The target is a high potential iron-sulfur proteins family profile domain-containing protein from Actinomycetes.

Target sequence: MAEELMLFGTPDVPRPEPPKESPGVRRTRRQAGLLAVGVHPLSVVLSSTLRLPEQAAPHDDRRAPGRRCGNCAFRRTNAWGYPKCAFGDGVRASHSAATECRAWWPGCTDHEWKEKADG

Starting minibinder: QSIPEIEEYLEPEERDIFRHIVEFYKNNKGISKKDFVRIVHRQLREYFKEHGYDKEFLKNFIQGVQGEKGKPKTLEEFVEYLFDLFKELL

This is the structural model for those sequences.
Amino acid sequence: MAEELMLFGTPDVPRPEPPKESPGVRRTRRQAGLLAVGVHPLSVVLSSTLRLPEQAAPHDDRRAPGRRCGNCAFRRTNAWGYPKCAFGDGVRASHSAATECRAWWPGCTDHEWKEKADG
Amino acid sequence: QSIPEIEEYLEPEERDIFRHIVEFYKNNKGISKKDFVRIVHRQLREYFKEHGYDKEFLKNFIQGVQGEKGKPKTLEEFVEYLFDLFKELL
Repeated sequence: MAEELMLFGTPDVPRPEPPKESPGVRRTRRQAGLLAVGVHPLSVVLSSTLRLPEQAAPHDDRRAPGRRCGNCAFRRTNAWGYPKCAFGDGVRASHSAATECRAWWPGCTDHEWKEKADG
Repeated sequence: QSIPEIEEYLEPEERDIFRHIVEFYKNNKGISKKDFVRIVHRQLREYFKEHGYDKEFLKNFIQGVQGEKGKPKTLEEFVEYLFDLFKELL
């Protein structure tokens, strides 16, 4: 019967997630809350609060243009394939998913435009 | 726009779901919009319930895929949009 076309479950998957709020969803919600009050999510690993400047792209429209971590020279992929912020000799990076730097996050006060080929 | 470009605007959990829907479409080329929406919408509803993904999660997911302008308000409308998007891009 063709009624069993499956969106999920094609391969054998590792242990299923709990049915309630997962740690990843909780982290995403916490990060969204910080952005809503003008605080950059990387602040969680800093001794001081990293504020979003007025020039930062809006947090509530991921597609709006402007200064974002994705166009920042300091957003770099580490050896394990995870994007981290390289500003400050590693103070903004850890092994935690909390420091995985999202391309759409508004740029902070240390934002520098990434060099690009003409285009 | 392209599928990899859209994925850059998604949180990891959103990206995982998006990739599954992309692969579903690619593995079922020729599927009608009606069948795509019926199947994908039902399974996404079950998946959201299983993982505790709420209305706020859906809102942010939709925003990541298409932004604020003209965005769908329901999961079903979002799945309808995705079919049209994938028909154009894939």

All structures and outcomes here are computed predictions, not experimental measurements.

## Candidate 1

The binder's Glu8 grazes target Arg75, Ala103 and Trp104, while its Glu13 rests against target Gly24 and Val25. What does E8V/E13A do?

The candidate ranks worse and has no reliable pose. Losing two acids may suit this arginine-rich site poorly, but their effects cannot be separated.

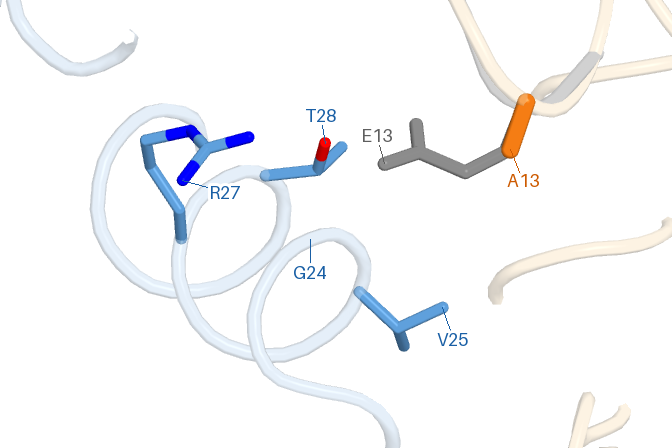
E13A overlaid on the earlier pose near target Gly24 and Val25, with the old side chain gray, the new orange and the target's residues blue. In every panel, a dashed line is a polar contact in that particular model; the text follows the consensus of the predictions, so the two can differ.

## Candidate 2

Binder Pro12 brushes target Arg102, Glu14 forms a salt bridge with target Arg62, and Tyr47 lies against target Phe8. How does P12N/E14D/Y47F fare?

Predicted affinity falls, and the binder's placement becomes uncertain. The shorter aspartate may struggle to reach Arg62, though either other mutation could contribute.

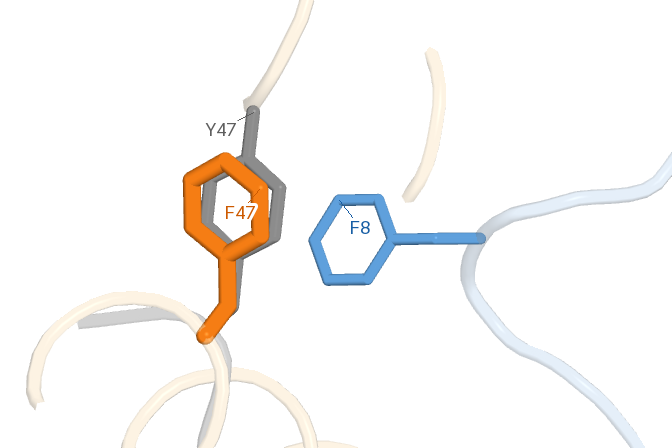
Y47F overlaid on the earlier pose beside target Phe8.

## Candidate 3

Gly64, in the binder's fourth helix, hydrogen-bonds through its backbone to target Arg63. What happens when G64Q adds a side chain?

The result is a poorer predicted binder with no dependable pose. Glycine's small size or backbone freedom probably matters here.

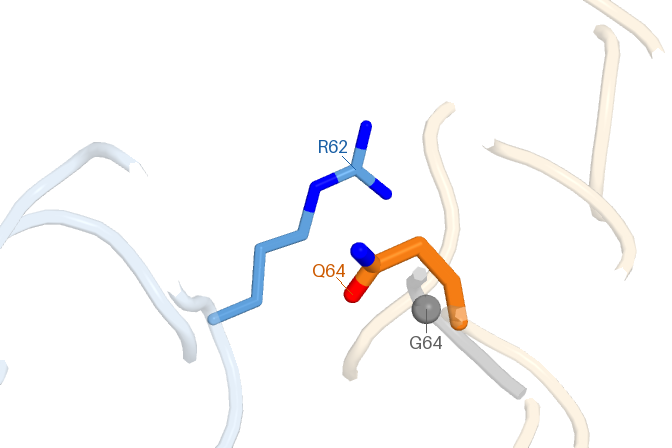
G64Q near target Arg62.

## Candidate 4

Next door, binder Gln63 hydrogen-bonds to the target backbone at Asp60 and Arg62. What comes of shortening it with Q63N?

Predicted affinity rises, and the mutation is kept. Asn63 retains the Arg62 bond and both touches and hydrogen-bonds to target Asp61. Elsewhere, binder Glu13 gains a bond to target Thr28, while binder Gln1 and Glu11 lose contacts. The shorter amide may fit this target loop better.

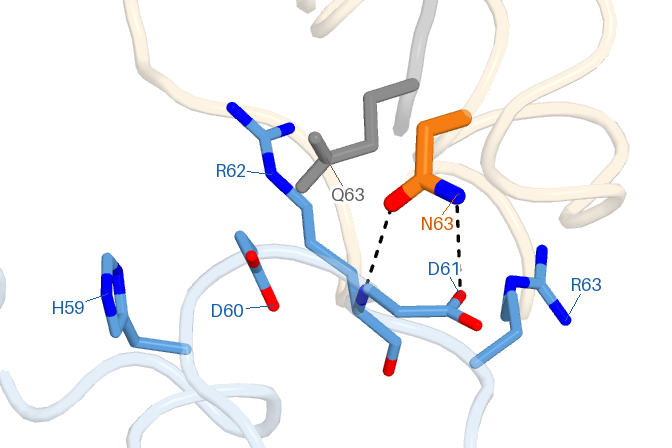
Q63N beside target Asp60, Asp61 and Arg62.

## Candidate 5

Binder Glu13 now hydrogen-bonds to the target's Thr28 and Val25 backbone, and Asn63 engages target Asp61 and Arg62. Where does E13D/N63Q rank?

It ranks worse than the best design so far. Asp13 only grazes Val25, and Gln63 bonds just to the backbone of target Asp60. Undoing the previous gain plausibly explains the drop.

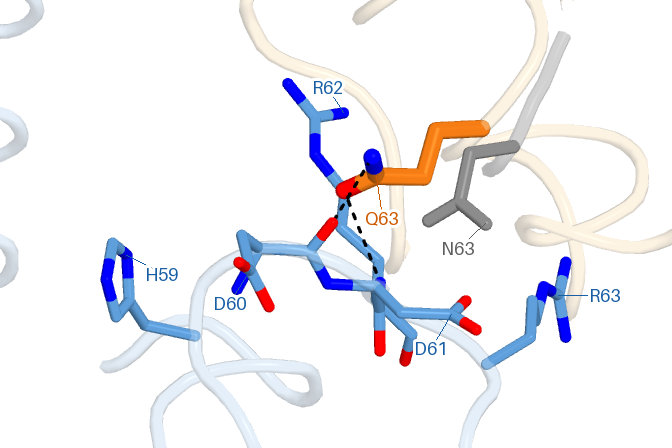
N63Q beside target Asp60, Asp61 and Arg62.

## Candidate 6

The binder's Gln1 skims target Arg63, and its Phe24 covers target Leu5, Met6 and Leu7. What follows from Q1N/F24M?

Predicted affinity is about the same, and neither mutation is kept. Both new residues meet the same partners, suggesting that methionine can also cover this hydrophobic stretch.

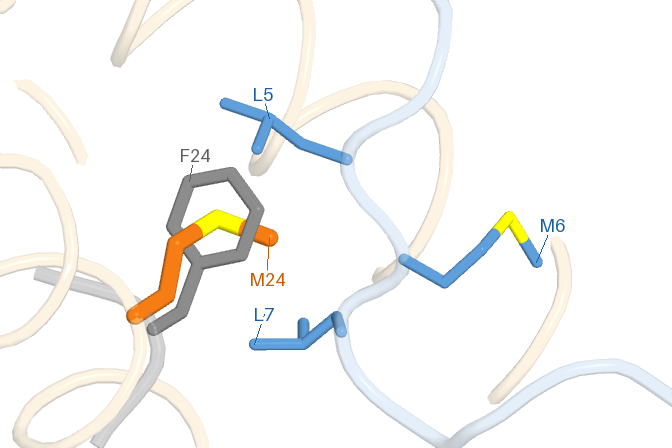
F24M against target Leu5, Met6 and Leu7.

## Candidate 7

Binder Glu14 pairs with target Arg62. In the binder's third helix, Gln43 hydrogen-bonds to the target backbone at Leu5 and Leu7. How does E14K/Q43M compare?

It is a far poorer predicted binder and cannot be placed reliably. Lysine may repel Arg62, and methionine lacks the amide for those backbone bonds. Either could account for the loss.

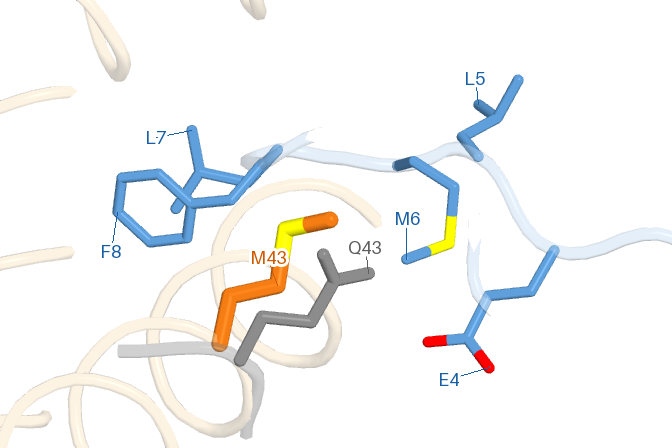
Q43M overlaid on the earlier pose along target Leu5, Met6 and Leu7.

## Candidate 8

In the binder's loops, Glu11 pairs with target Arg102 and touches Thr28 and Trp104, while Lys69 pairs with target Asp60 and touches Asp61. What is the effect of E11D/K69P?

Predicted affinity falls. Asp11 keeps its salt bridge and adds another to target Arg62, but Pro69 only touches Asp61. The lost Asp60 pairing or a stiffer loop may outweigh the addition.

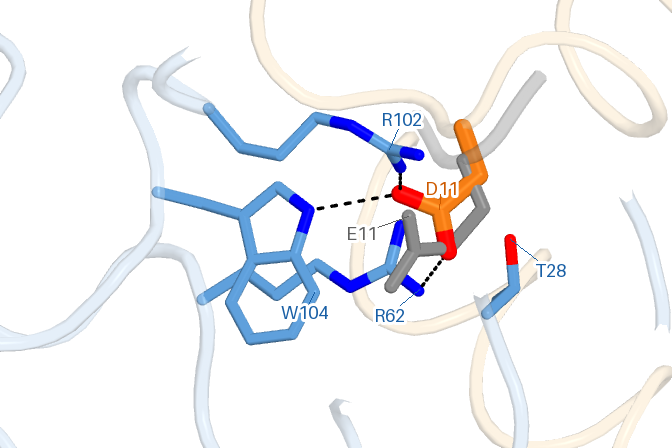
E11D among target Thr28, Arg62, Arg102 and Trp104.

## Candidate 9

Binder Glu11 pairs with target Arg102, Glu13 bonds to target Val25 and Thr28, and Asn60 brushes target Arg62. What about E11L/E13P/N60D?

This candidate ranks worse. Leu11 leans on Arg62 and Arg102 without a salt bridge, Pro13 makes no lasting contact, and binder Asp60 still only brushes Arg62. The lost polar contacts are a likely cause.

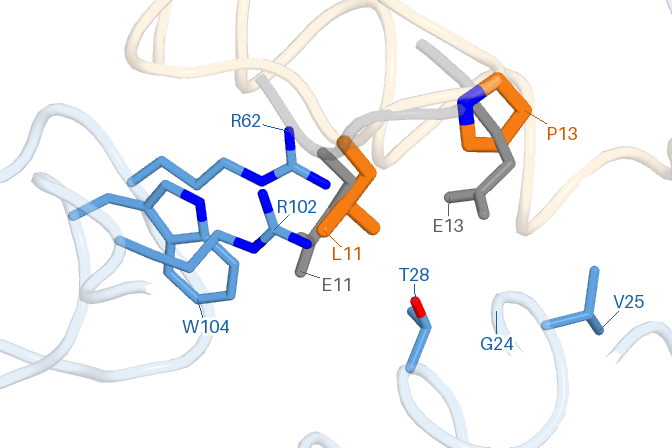
E11L/E13P near target Val25, Thr28, Arg62 and Arg102.

## Candidate 10

Binder Glu11 and Glu14 pair with target Arg102 and Arg62, flanking Glu13 and its bonds to target Val25 and Thr28. How does E11D/E13F/E14D do?

Predicted affinity falls sharply, leaving no trustworthy pose. Since Asp11 allows a pose in candidate 8, suspicion falls more on bulky Phe13 or shortened Asp14.

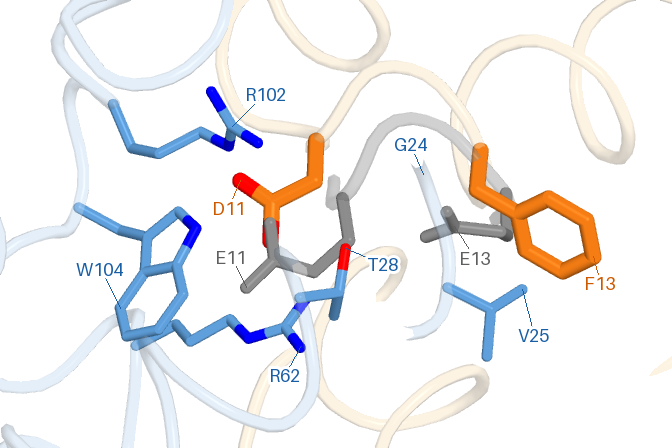
E11D/E13F overlaid on the earlier pose near target Val25, Thr28 and Arg102.

## Candidate 11

Lys29 sits in a binder loop with no persistent target contact. What does K29R bring?

The ranking is essentially unchanged, so lysine stays. Arg29 also finds no steady partner, and it preserves the charge, which probably explains the tie.

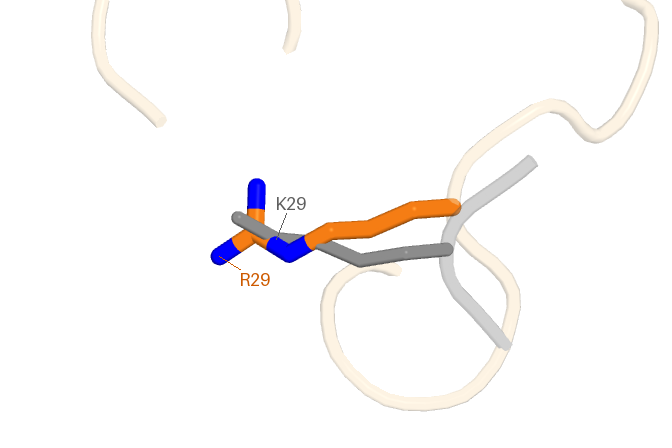
K29R, with no target residue close enough to show.

## Candidate 12

Binder Tyr9 lies against target Arg62, Arg63 and Trp104, while Phe24 covers target Leu5 through Leu7. How does Y9L/F24Y turn out?

It is a comparable predicted binder and is not adopted. Leu9 retains a backbone bond to Arg62 and still touches Arg63 and Trp104, while Tyr24 loses target Met6. Gains at binder Glu11 may offset losses, including those at binder Glu13 and Ile39.

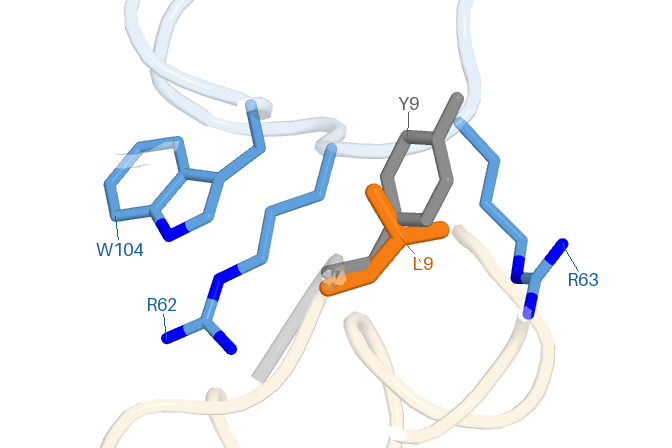
Y9L beside target Arg62, Arg63 and Trp104.

## Candidate 13

The binder's Glu14 pairs with target Arg62, and its Val40 just reaches target Leu7. What happens with E14W/V40I?

The candidate ranks far worse, with no reliable placement. Tryptophan cannot form the salt bridge, making it a likelier cause than the modestly larger isoleucine.

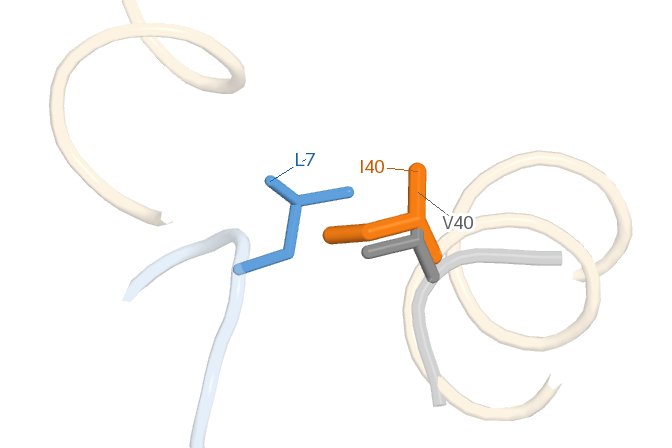
V40I overlaid on the earlier pose near target Leu7.

## Candidate 14

Binder Glu13 bonds to target Val25 and Thr28, whereas Glu68, in a binder loop, has no steady partner. Where does E13D/E68K lead?

It gives a better predicted binder, and both mutations carry forward. Lys68 forms a salt bridge with target Asp60 and a backbone hydrogen bond to target Asp61, while Asp13 only skims target Ser22 and Val25. Binder Glu11 gains hydrogen bonds as binder Asn63 and Val65 lose theirs to target Asp61 and Arg63. The charge reversal beside an acidic loop probably helps, though it is not tested alone.

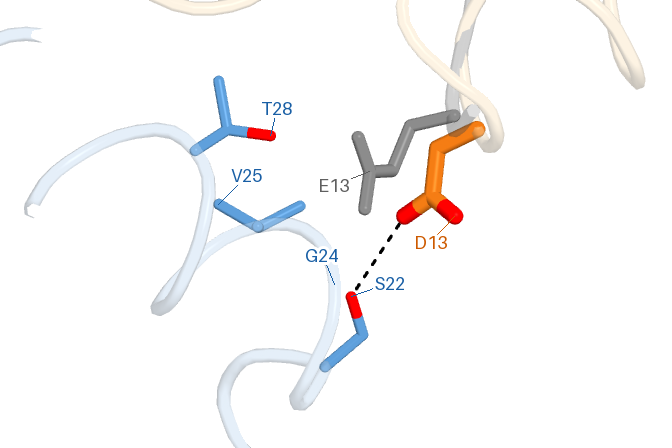
E13D near target Ser22, Val25 and Thr28.

## Candidate 15

None of the binder's Glu23, Pro72 and Phe83 stays in contact with the target. How does E23Q/P72A/F83Y rank?

It ranks better, and all three are kept. The new residues also lack steady contacts, while binder Tyr9 trades target Arg63 for Ala103. The contacts do not explain the gain.

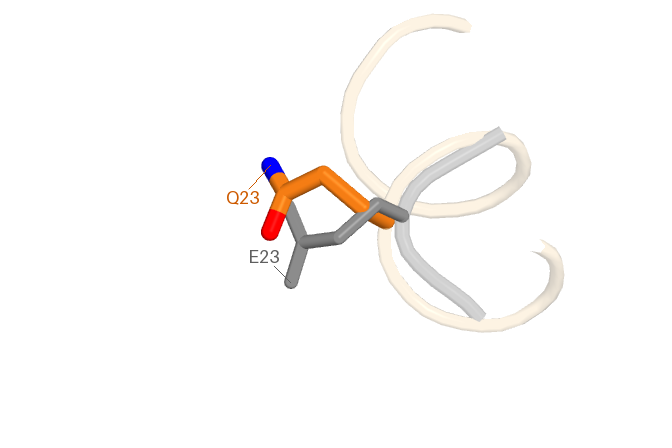
E23Q, with no target residue close enough to show.

## Candidate 16

Pro12, at the start of the binder's second helix, now rests against target Arg102. What does P12K do?

Predicted affinity falls steeply. Lys12 has no lasting contact, and binder Glu11 and Asp13 lose hydrogen bonds to target Thr28 and Ser22. Proline may hold this acidic segment in shape, and lysine may also repel Arg102.

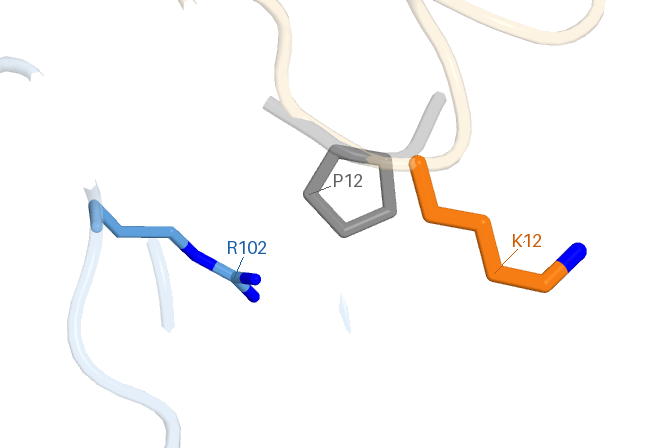
P12K beside target Arg102.

## What the predictions favor

Candidate 15 is the best overall. Carrying E13D/E23Q/Q63N/E68K/P72A/F83Y, it ranks far better than the start, and its interface is predicted with confidence.

Final sequence: QSIPEIEEYLEPDERDIFRHIVQFYKNNKGISKKDFVRIVHRQLREYFKEHGYDKEFLKNFINGVQGKKGKAKTLEEFVEYLYDLFKELL

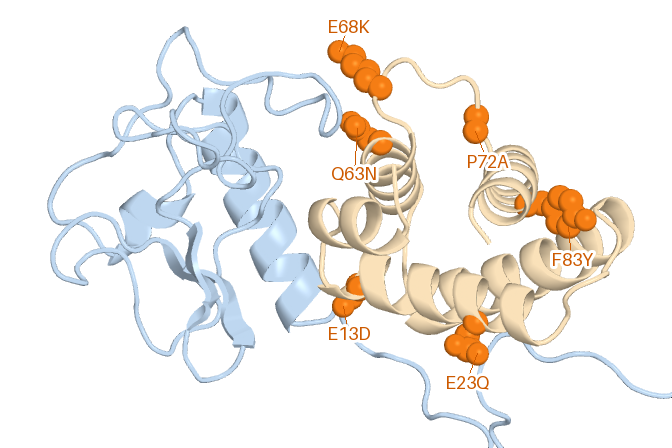
The final complex, with the target pale blue, the binder pale orange and side chains that differ from the start as orange spheres.

The predictions favor matching charges. Binder Glu8, Glu11, Glu14, Glu50 and Asp54 pair with target Arg75, Arg102, Arg62, Arg15 and Arg29, respectively. The target loop around Asp60 and Asp61 instead appears to suit the binder's positive Lys68, alongside the short amide of Asn63 and tiny Gly64.

The target's stretch from Leu5 to Phe8 is covered by mostly hydrophobic binder residues, including Ile21, Phe24, Ile39, Leu44 and Tyr47, with the Gln43 amide bonding to its backbone. Binder Tyr9 rests on target Trp104, and positions 9 and 24 seem to tolerate other sizable, mostly nonpolar side chains.

The clearest binder mutations to avoid are P12K and G64Q, each unfavorable alone. Glu14 also looks worth keeping: every candidate that replaces it ranks worse and loses its pose, although each carries other mutations too.